Reading a nanobody interface with a FecR domain protein

The target is a FecR domain-containing protein, and the binder is a nanobody of 112 residues. Every structure and binding change described here is a computed prediction, not an experimental observation.

Target sequence: MSGFSRAGCCALAWSLLLIGSATAQPATDVGCTASPSAAGTQVWRCDNGITIVAENGARFELKDVNRDGHIDTVELSGKALLVEVPRKPGGNPFKVLTPQAIAAVRGTKWAVDVAETKTSVFVANGRVGVTRRVARGRGAVLGPGEGVDVEASGPLTVKTWGQPRVDALMARLGQ

Starting nanobody: EVQLVESGGGLVQAGGSLRLSCVASGITLRGRLMAWYRQPPGNERDWVATIIDDVTNYADSVKGRFTVSRDNAKNTLYLQMNSLEPEDTATYYCWDFYEDIWGQGTLVTVSS

Co-folded model of the target and the binder:
């Protein structure tokens, strides 16, 4: 006497295709527009006169924290930016946040470079105030030709950068 | 015009407390990199404390006794000074990084 075995239900495979179609953040809500450049960098031009050149593969977000319709903050988590900020008396502050540092700027052309454990800041023109993200000691004020390496701890030592170091960073920024 | 005006200085006994205010006009203080400095009689201006956003830093000589804070609604920077010592006697200045401006200062005298 043969018994019938009945096959079970079809197992429905769960599709995991709902995750990960995040598009790059458009910057129109912060008053900036992006264009590619011939060097593989990306250039952002903002309606408050700020210009940002992003290294290929840089990871950053453009923000309007005070909600006035204009960029006032960049969060940079990887690679480098070149930032040009016009000096406007009585103007709103502009800042760059990294894992290690906060940089406030005044009338500057400057670069910020985020490595895994270190933020490096270099000033071509103007002034940059740099503090560590975690409260420790006096920050630093940088003028033209000066740079600083910011790690999780240790002193903020301002140095005049040698031309080879400056050139290497600027080449990554299509300069 | 952009101005910073300090107030709240005066004569205080050692061990006492004082709160300094720095009121800004022509700018909004929210989120700015600002600092307190002091100039003891006959000496150079010394750094006391810095604030940017909610991050604060202090000179070792005042850490644990002084607190910098900001009230965005009042557009005012504060320096709360506790456990004052005669060595804290100085003219206290607030400074704004962005405009690179100083207030006129407010004198604090700590008597023994």
């Amino acid at each position: 006497m043969s018994g019938f075995s009945r096959a079970g239900c079809c197992a429905l495979a769960w599709s995991l295709l709902l995750i990960g179609s995040a598009t790059a953040q458009p910057a129109t809500d912060v008053g900036c527009t992006a264009s590619p450049s011939a060097a593989g960098t990306q250039v952002w031009r903002c309606d408050n006169g700020i210009t940002i050149v992003a290294e290929n593969g840089a990871r950053f977000e453009l923000k309007d924290v005070n909600r006035d319709g204009h960029i006032d903050t960049v969060e940079l988590s990887g690679k480098a930016l070149l930032v040009e900020v016009p000096r406007k008396p009585g103007g709103n502050p502009f800042k760059v946040l990294t894992p290690q540092a906060i940089a406030a700027v005044r009338g500057t052309k400057w670069a910020v470079d985020v490595a895994e454990t270190k933020t490096s800041v270099f000033v071509a023109n103007g002034r940059v105030g740099v503090t560590r993200r975690v409260a420790r000691g006096r920050g630093a004020v940088l003028g033209p030709g000066e740079g600083v390496d910011v790690e999780a701890s240790g002193p903020l030592t301002v140095k005049t950068w040698g031309q080879p170091r400056v050139d290497a960073l600027m080449a990554r920024l299509g300069q | 015009e952009v101005q910073l005006v300090e107030s709240g200085g005066g004569l205080v006994q050692a061990g006492g407390s004082l709160r300094l205010s720095c009121v800004a006009s022509g700018i909004t203080l929210r989120g700015r990199l600002m600092a307190w400095y002091r100039q003891p009689p006959g000496n150079e201006r010394d750094w006391v404390a810095t604030i940017i956003d909610d991050v604060t830093n202090y000179a070792d000589s005042v850490k644990g006794r002084f607190t910098v804070s900001r009230d965005n609604a009042k557009n005012t920077l504060y320096l709360q000074m506790n456990s004052l010592e005669p060595e804290d006697t100085a003219t206290y200045y607030c400074w704004d990084f962005y405009e690179d401006i100083w207030g006129q200062g407010t004198l604090v005298t700590v008597s023994s």

Residues are numbered sequentially along each chain, without an antibody numbering scheme.

The starting design sits across several target strands and their neighbouring loops. In CDR3, F97 lies on the target's A104 to R106, R127 to G129 and V141. Beside it, Y98 and E99 meet the target loop running from K88 to P93, and D100 forms a salt bridge with target R106. CDR1 touches that same loop through I27 and R32, and the strands through L33. In CDR2, I52 and V55 rest against target I102, and D53 pairs with target K95. The binder's N57 and framework W47 meet the target loop from A135 to R138. Each variant is made from the best design so far and compared with it.

For predicted binding to the target, Y98R is very harmful. The tyrosine lies against the target's P93, V105 and R106 and hydrogen-bonds to the backbone of K88. With arginine, no reliable complex emerges. A plausible cause is the added positive charge near the target's own K88 and R106.

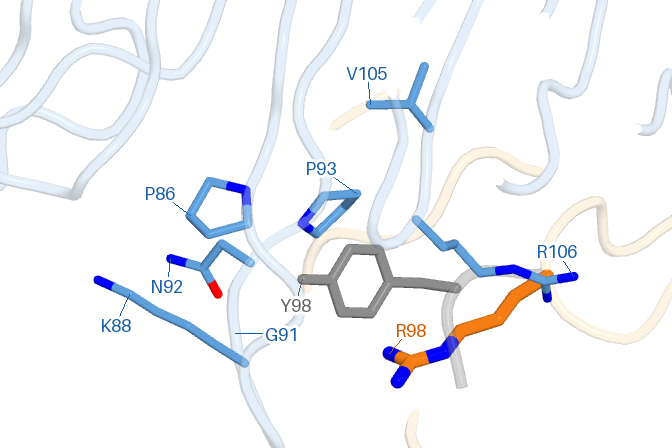
Y98R, with the old side chain in gray, the new one in orange and target residues, including K88, P93 and R106, in blue. In every panel, a dashed line is a polar contact in that particular model; a bond that most other predictions lack is treated as absent in the text.

Introducing N57S+Y98N increases predicted affinity. S57 keeps the contacts with target A135 and R136, but its hydrogen bond goes to the backbone of G137 instead of R136. N98 gives up the tyrosine's packing, hydrogen-bonding to the backbone of target V105 and, through its own backbone, to R106. Short polar side chains may suit these exposed backbone groups, though we cannot divide the credit. Both substitutions are carried forward.

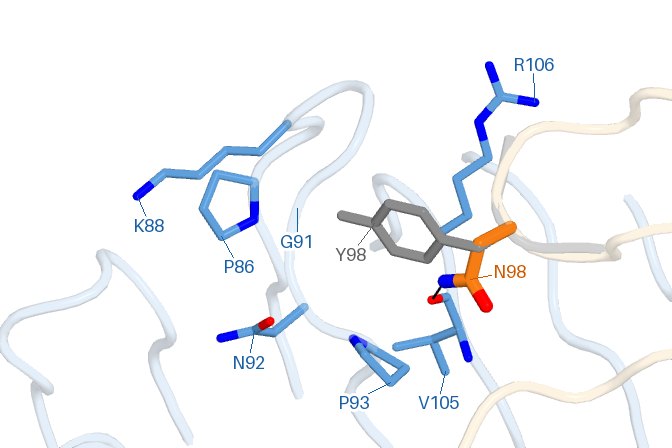
Y98N near target K88, P93, V105 and R106.

With N98R+E99L, computed affinity falls far below that of the best design so far. The model cannot place this variant with confidence. It removes both the asparagine's bond to target V105 and the glutamate's bond to the backbone of G90. Arginine at 98 is again a suspect, but the leucine may contribute.

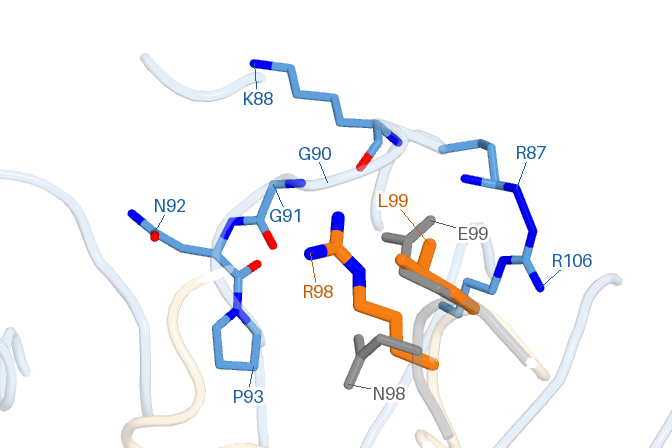
N98R+E99L laid onto the earlier design's pose, near target R87, K88, G90 and R106.

The verdict on F97Q is greatly reduced binding in the model. The phenylalanine covers a patch formed by the target's A104, V105, R127, V128, G129 and V141, and glutamine yields no dependable pose. A flexible amide is probably a poor replacement for a flat hydrophobic ring on this largely nonpolar surface.

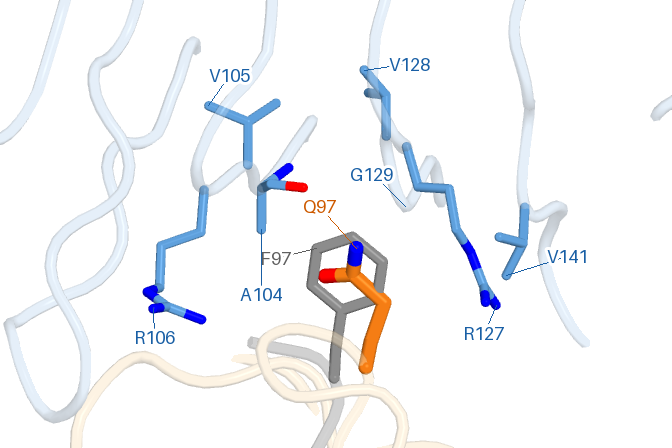
F97Q beside target A104, V105, V128, G129 and V141.

For modelled binding, G31L+N98D is strongly detrimental. G31 only grazes target P93 and K95, while L31 reaches D72. D98 loses the asparagine's hydrogen bonds to target V105 and R106, and the binder's S57 loses contact with R136. Aspartate has the shape of asparagine but cannot donate a side-chain hydrogen bond, which may matter here, although the loss of glycine could also be responsible.

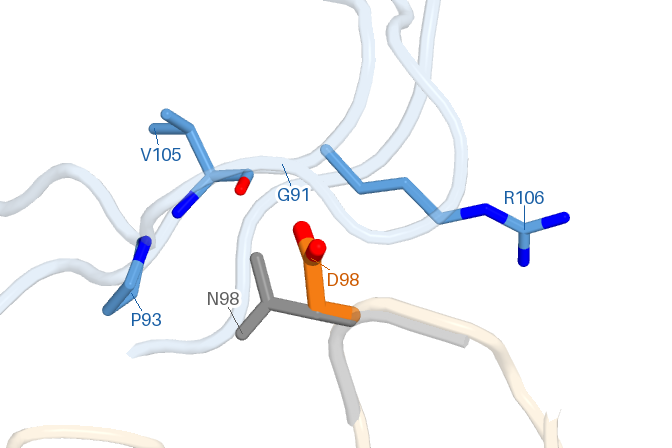
N98D near target G91, P93, V105 and R106.

Introducing V55P+D100N sharply decreases predicted affinity, leaving the binding geometry uncertain. In the best design so far, V55 touches target I102 and A135, and D100 makes its salt bridge with R127. Proline may distort CDR2, and asparagine removes a charge that complements the target's arginines. Either could account for the result.

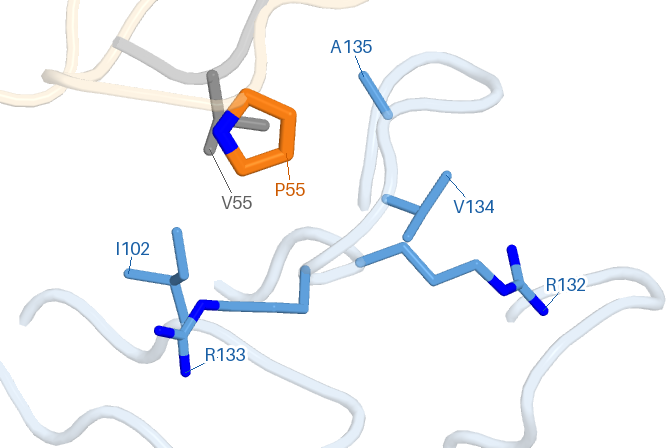
V55P laid onto the earlier design's pose, near target I102, R133 and A135.

With L33R+F97P, computed affinity drops steeply, and no trustworthy pose is found. The binder's L33 and F97 both lie over target A104 and G129. This variant puts a charge on that nonpolar patch and also removes the ring covering it, so we cannot blame either substitution alone.

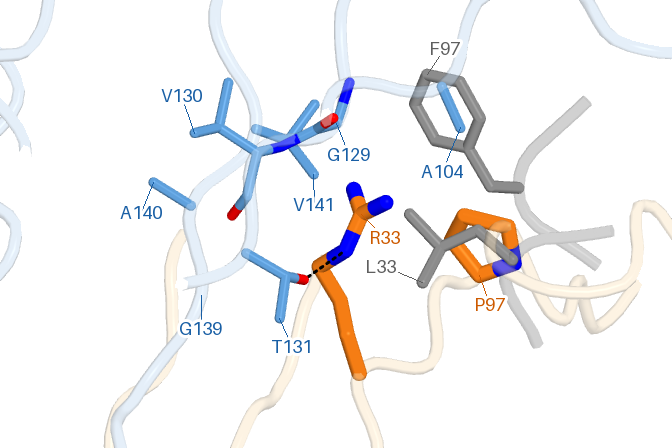
L33R+F97P by target A104, G129, T131 and V141.

The verdict on S57Y is much weaker predicted binding. Serine fits close against target A135 and R136 while bonding to the backbone of G137, whereas tyrosine gives no convincing complex. Since both asparagine and serine are accommodated, the ring is probably too large for this spot.

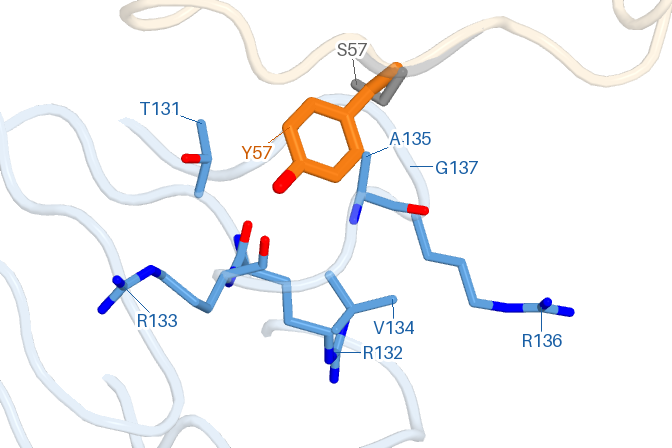
S57Y laid onto the earlier design's pose, near target A135, R136 and G137.

For predicted binding, M34L is beneficial. Neither methionine nor leucine at this CDR1 position makes a lasting contact with the target, yet CDR3 shifts. F97 gains packing and a backbone hydrogen bond with target R106, while N98 loses its bond to that residue, and D100 moves its packing from R127 to R106. The effect is presumably indirect, through the nanobody's internal packing. M34L is kept.

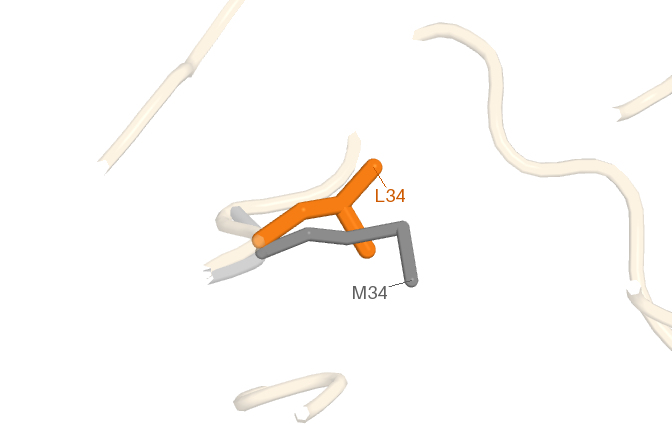
M34L, with no target residue close enough to be drawn.

Introducing E99V decreases modelled affinity. Glutamate lies along target P89 and hydrogen-bonds to the backbone of G90, while valine only brushes R87. A short nonpolar side chain cannot make that bond, and it also gives up a negative charge beside a basic loop.

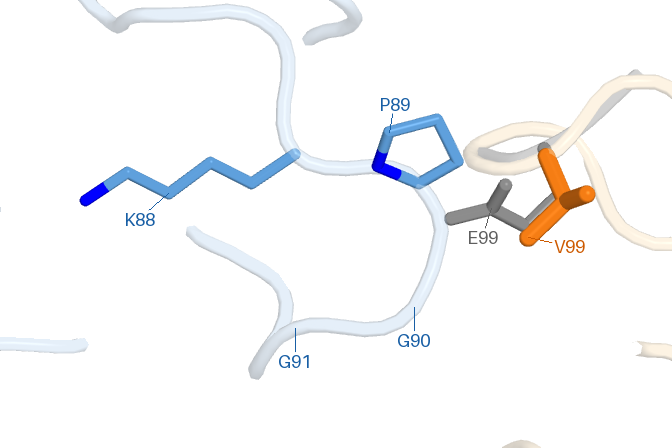
E99V next to target K88, P89, G90 and G91.

With D53W, predicted affinity is lower than in the best design so far. Tryptophan still touches target K95 and adds contact with V65, but the salt bridge to K95 is gone. The extra surface apparently does not repay the lost charge pair.

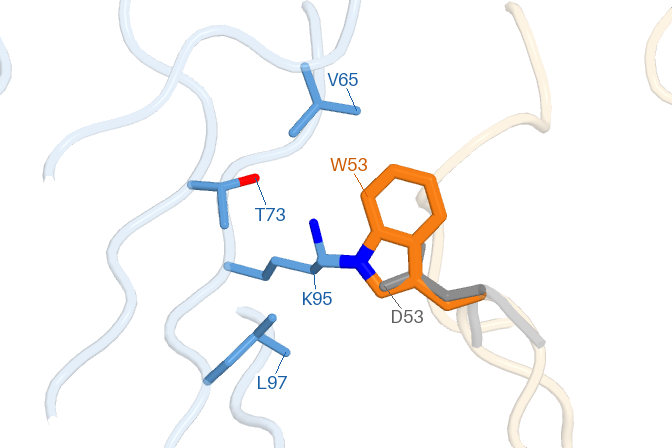
D53W near target V65, T73, K95 and L97.

The verdict on F97S is a large loss of computed binding. The model finds no settled placement once serine replaces the ring spanning the target's A104 to R106, R127 to G129 and V141. Together with the glutamine result, this suggests that the patch needs a large hydrophobic side chain.

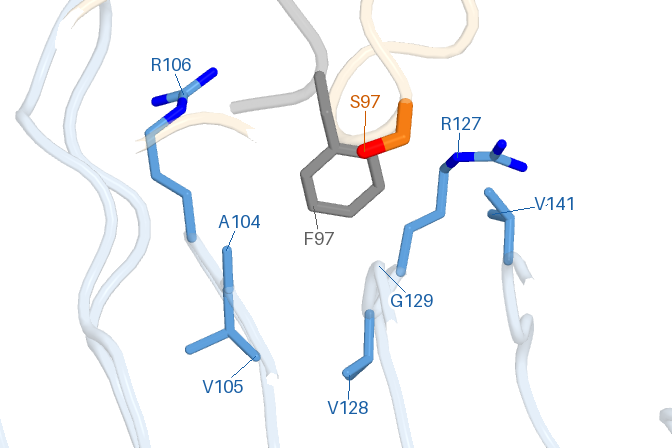
F97S beside target A104, V105, R106, G129 and V141.

For predicted binding, N98I is severely damaging. Isoleucine touches target P93 but loses the hydrogen bond to the backbone of V105, and the binder's neighbouring F97 loses its bond to R106. Tyrosine and asparagine, the residues tolerated at 98, are both neutral and able to donate a hydrogen bond. That combination may be what isoleucine, aspartate and arginine lack.

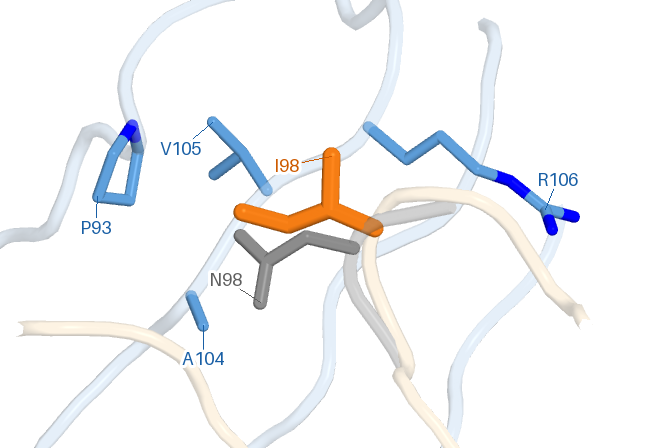
N98I near target P93, A104, V105 and R106.

Introducing R30W increases predicted affinity. The arginine hardly reaches target P93, whereas tryptophan settles against V65, N66 and D72. The binder's N98 also gains a backbone hydrogen bond to target R87. The broad ring probably helps by extending the interface onto a little-used surface, and R30W is carried forward.

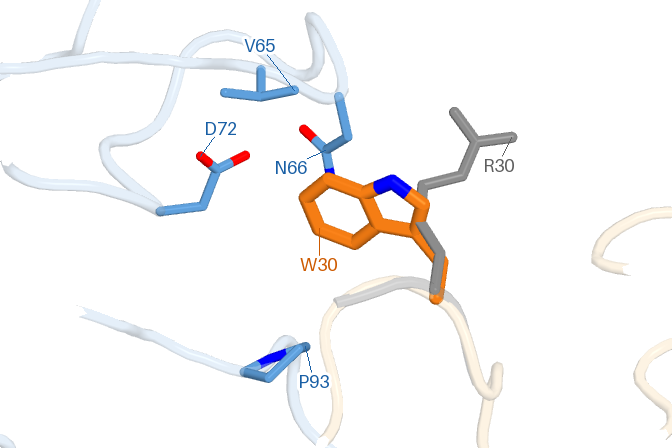
R30W by target V65, N66, D72 and P93.

With D53Y, modelled affinity falls well below that of the best design so far. Tyrosine hydrogen-bonds to target T73 and K95 and lies against K95 and L97, but the salt bridge disappears and the binder's W30 loses contact with D72. As with tryptophan at 53, new contacts seem not to replace the charge pair.

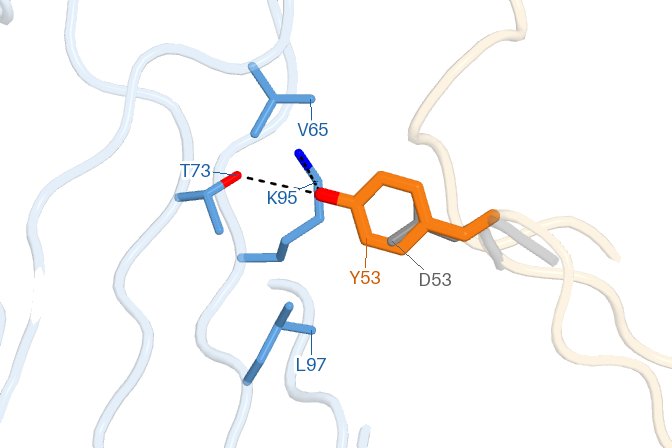
D53Y near target V65, T73, K95 and L97.

The verdict on T50Q is essentially unchanged predicted binding. Threonine has only glancing contact with target T131 and R138, and glutamine reaches far enough to hydrogen-bond to T131. Meanwhile, the binder's L33 loses contact with A104, and N98 loses its bond to R87. The gain and losses may cancel, and T50 stays.

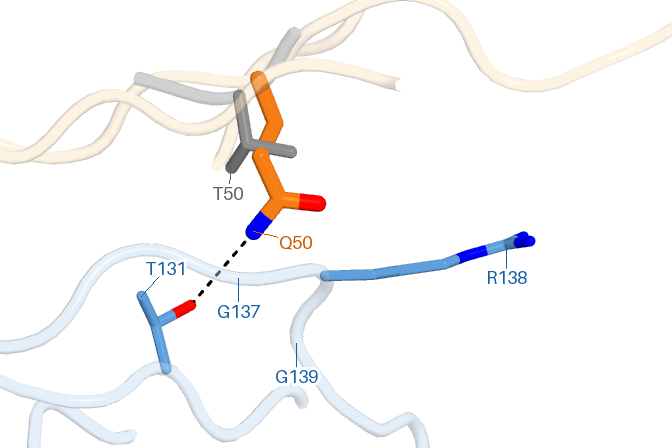
T50Q near target T131, G137 and R138.

For computed binding, G31P is highly unfavorable, and the model reaches no confident arrangement. Glycine has so little contact with target P93 and K95 that lost contacts do not explain this. Proline may prevent a backbone shape that CDR1 needs, which would also fit the poor result of the variant containing G31L.

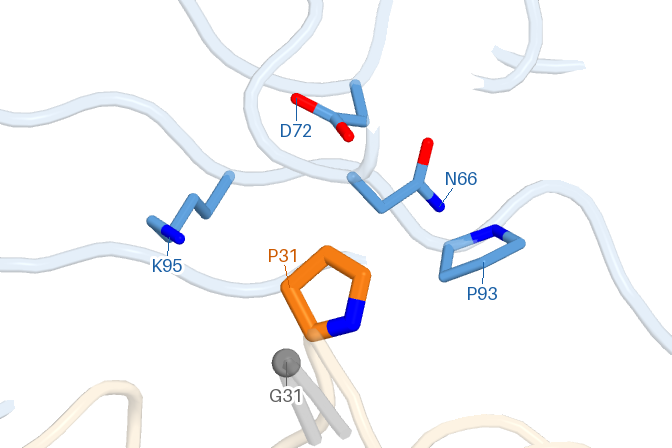
G31P near target N66, D72, P93 and K95.

The best design overall carries R30W+M34L+N57S+Y98N. It is predicted to bind far better than the starting design, with a confidently modelled interface.

Final nanobody: EVQLVESGGGLVQAGGSLRLSCVASGITLWGRLLAWYRQPPGNERDWVATIIDDVTSYADSVKGRFTVSRDNAKNTLYLQMNSLEPEDTATYYCWDFNEDIWGQGTLVTVSS

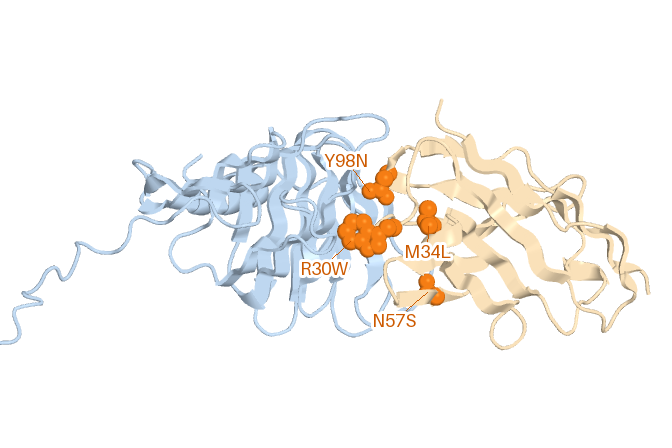
The whole final complex, with the target in pale blue, the binder in pale orange and side chains that differ from the start as orange spheres.

The predictions favor a large hydrophobic side chain at binder position 97, where phenylalanine covers the target's strands around A104 and G129, with L33 alongside. Around this center they favor acidic residues: D53 for target K95, E99 for the loop at P89 and G90 and, on less direct evidence, D100 for R106. Tryptophan at 30 extends the interface to target V65, N66 and D72, and leucine at 34 appears to help from within. Position 57 seems to suit a small polar residue and position 98 a neutral hydrogen-bond donor, although serine and asparagine were only introduced together.

The predictions argue against polar replacements at 97, arginine or isoleucine at 98, valine at 99, aromatic rings at 53 or 57, and proline in place of G31. On this target, added bulk looks useful where it reaches free surface, and costly where it displaces a salt bridge or crowds a close backbone contact.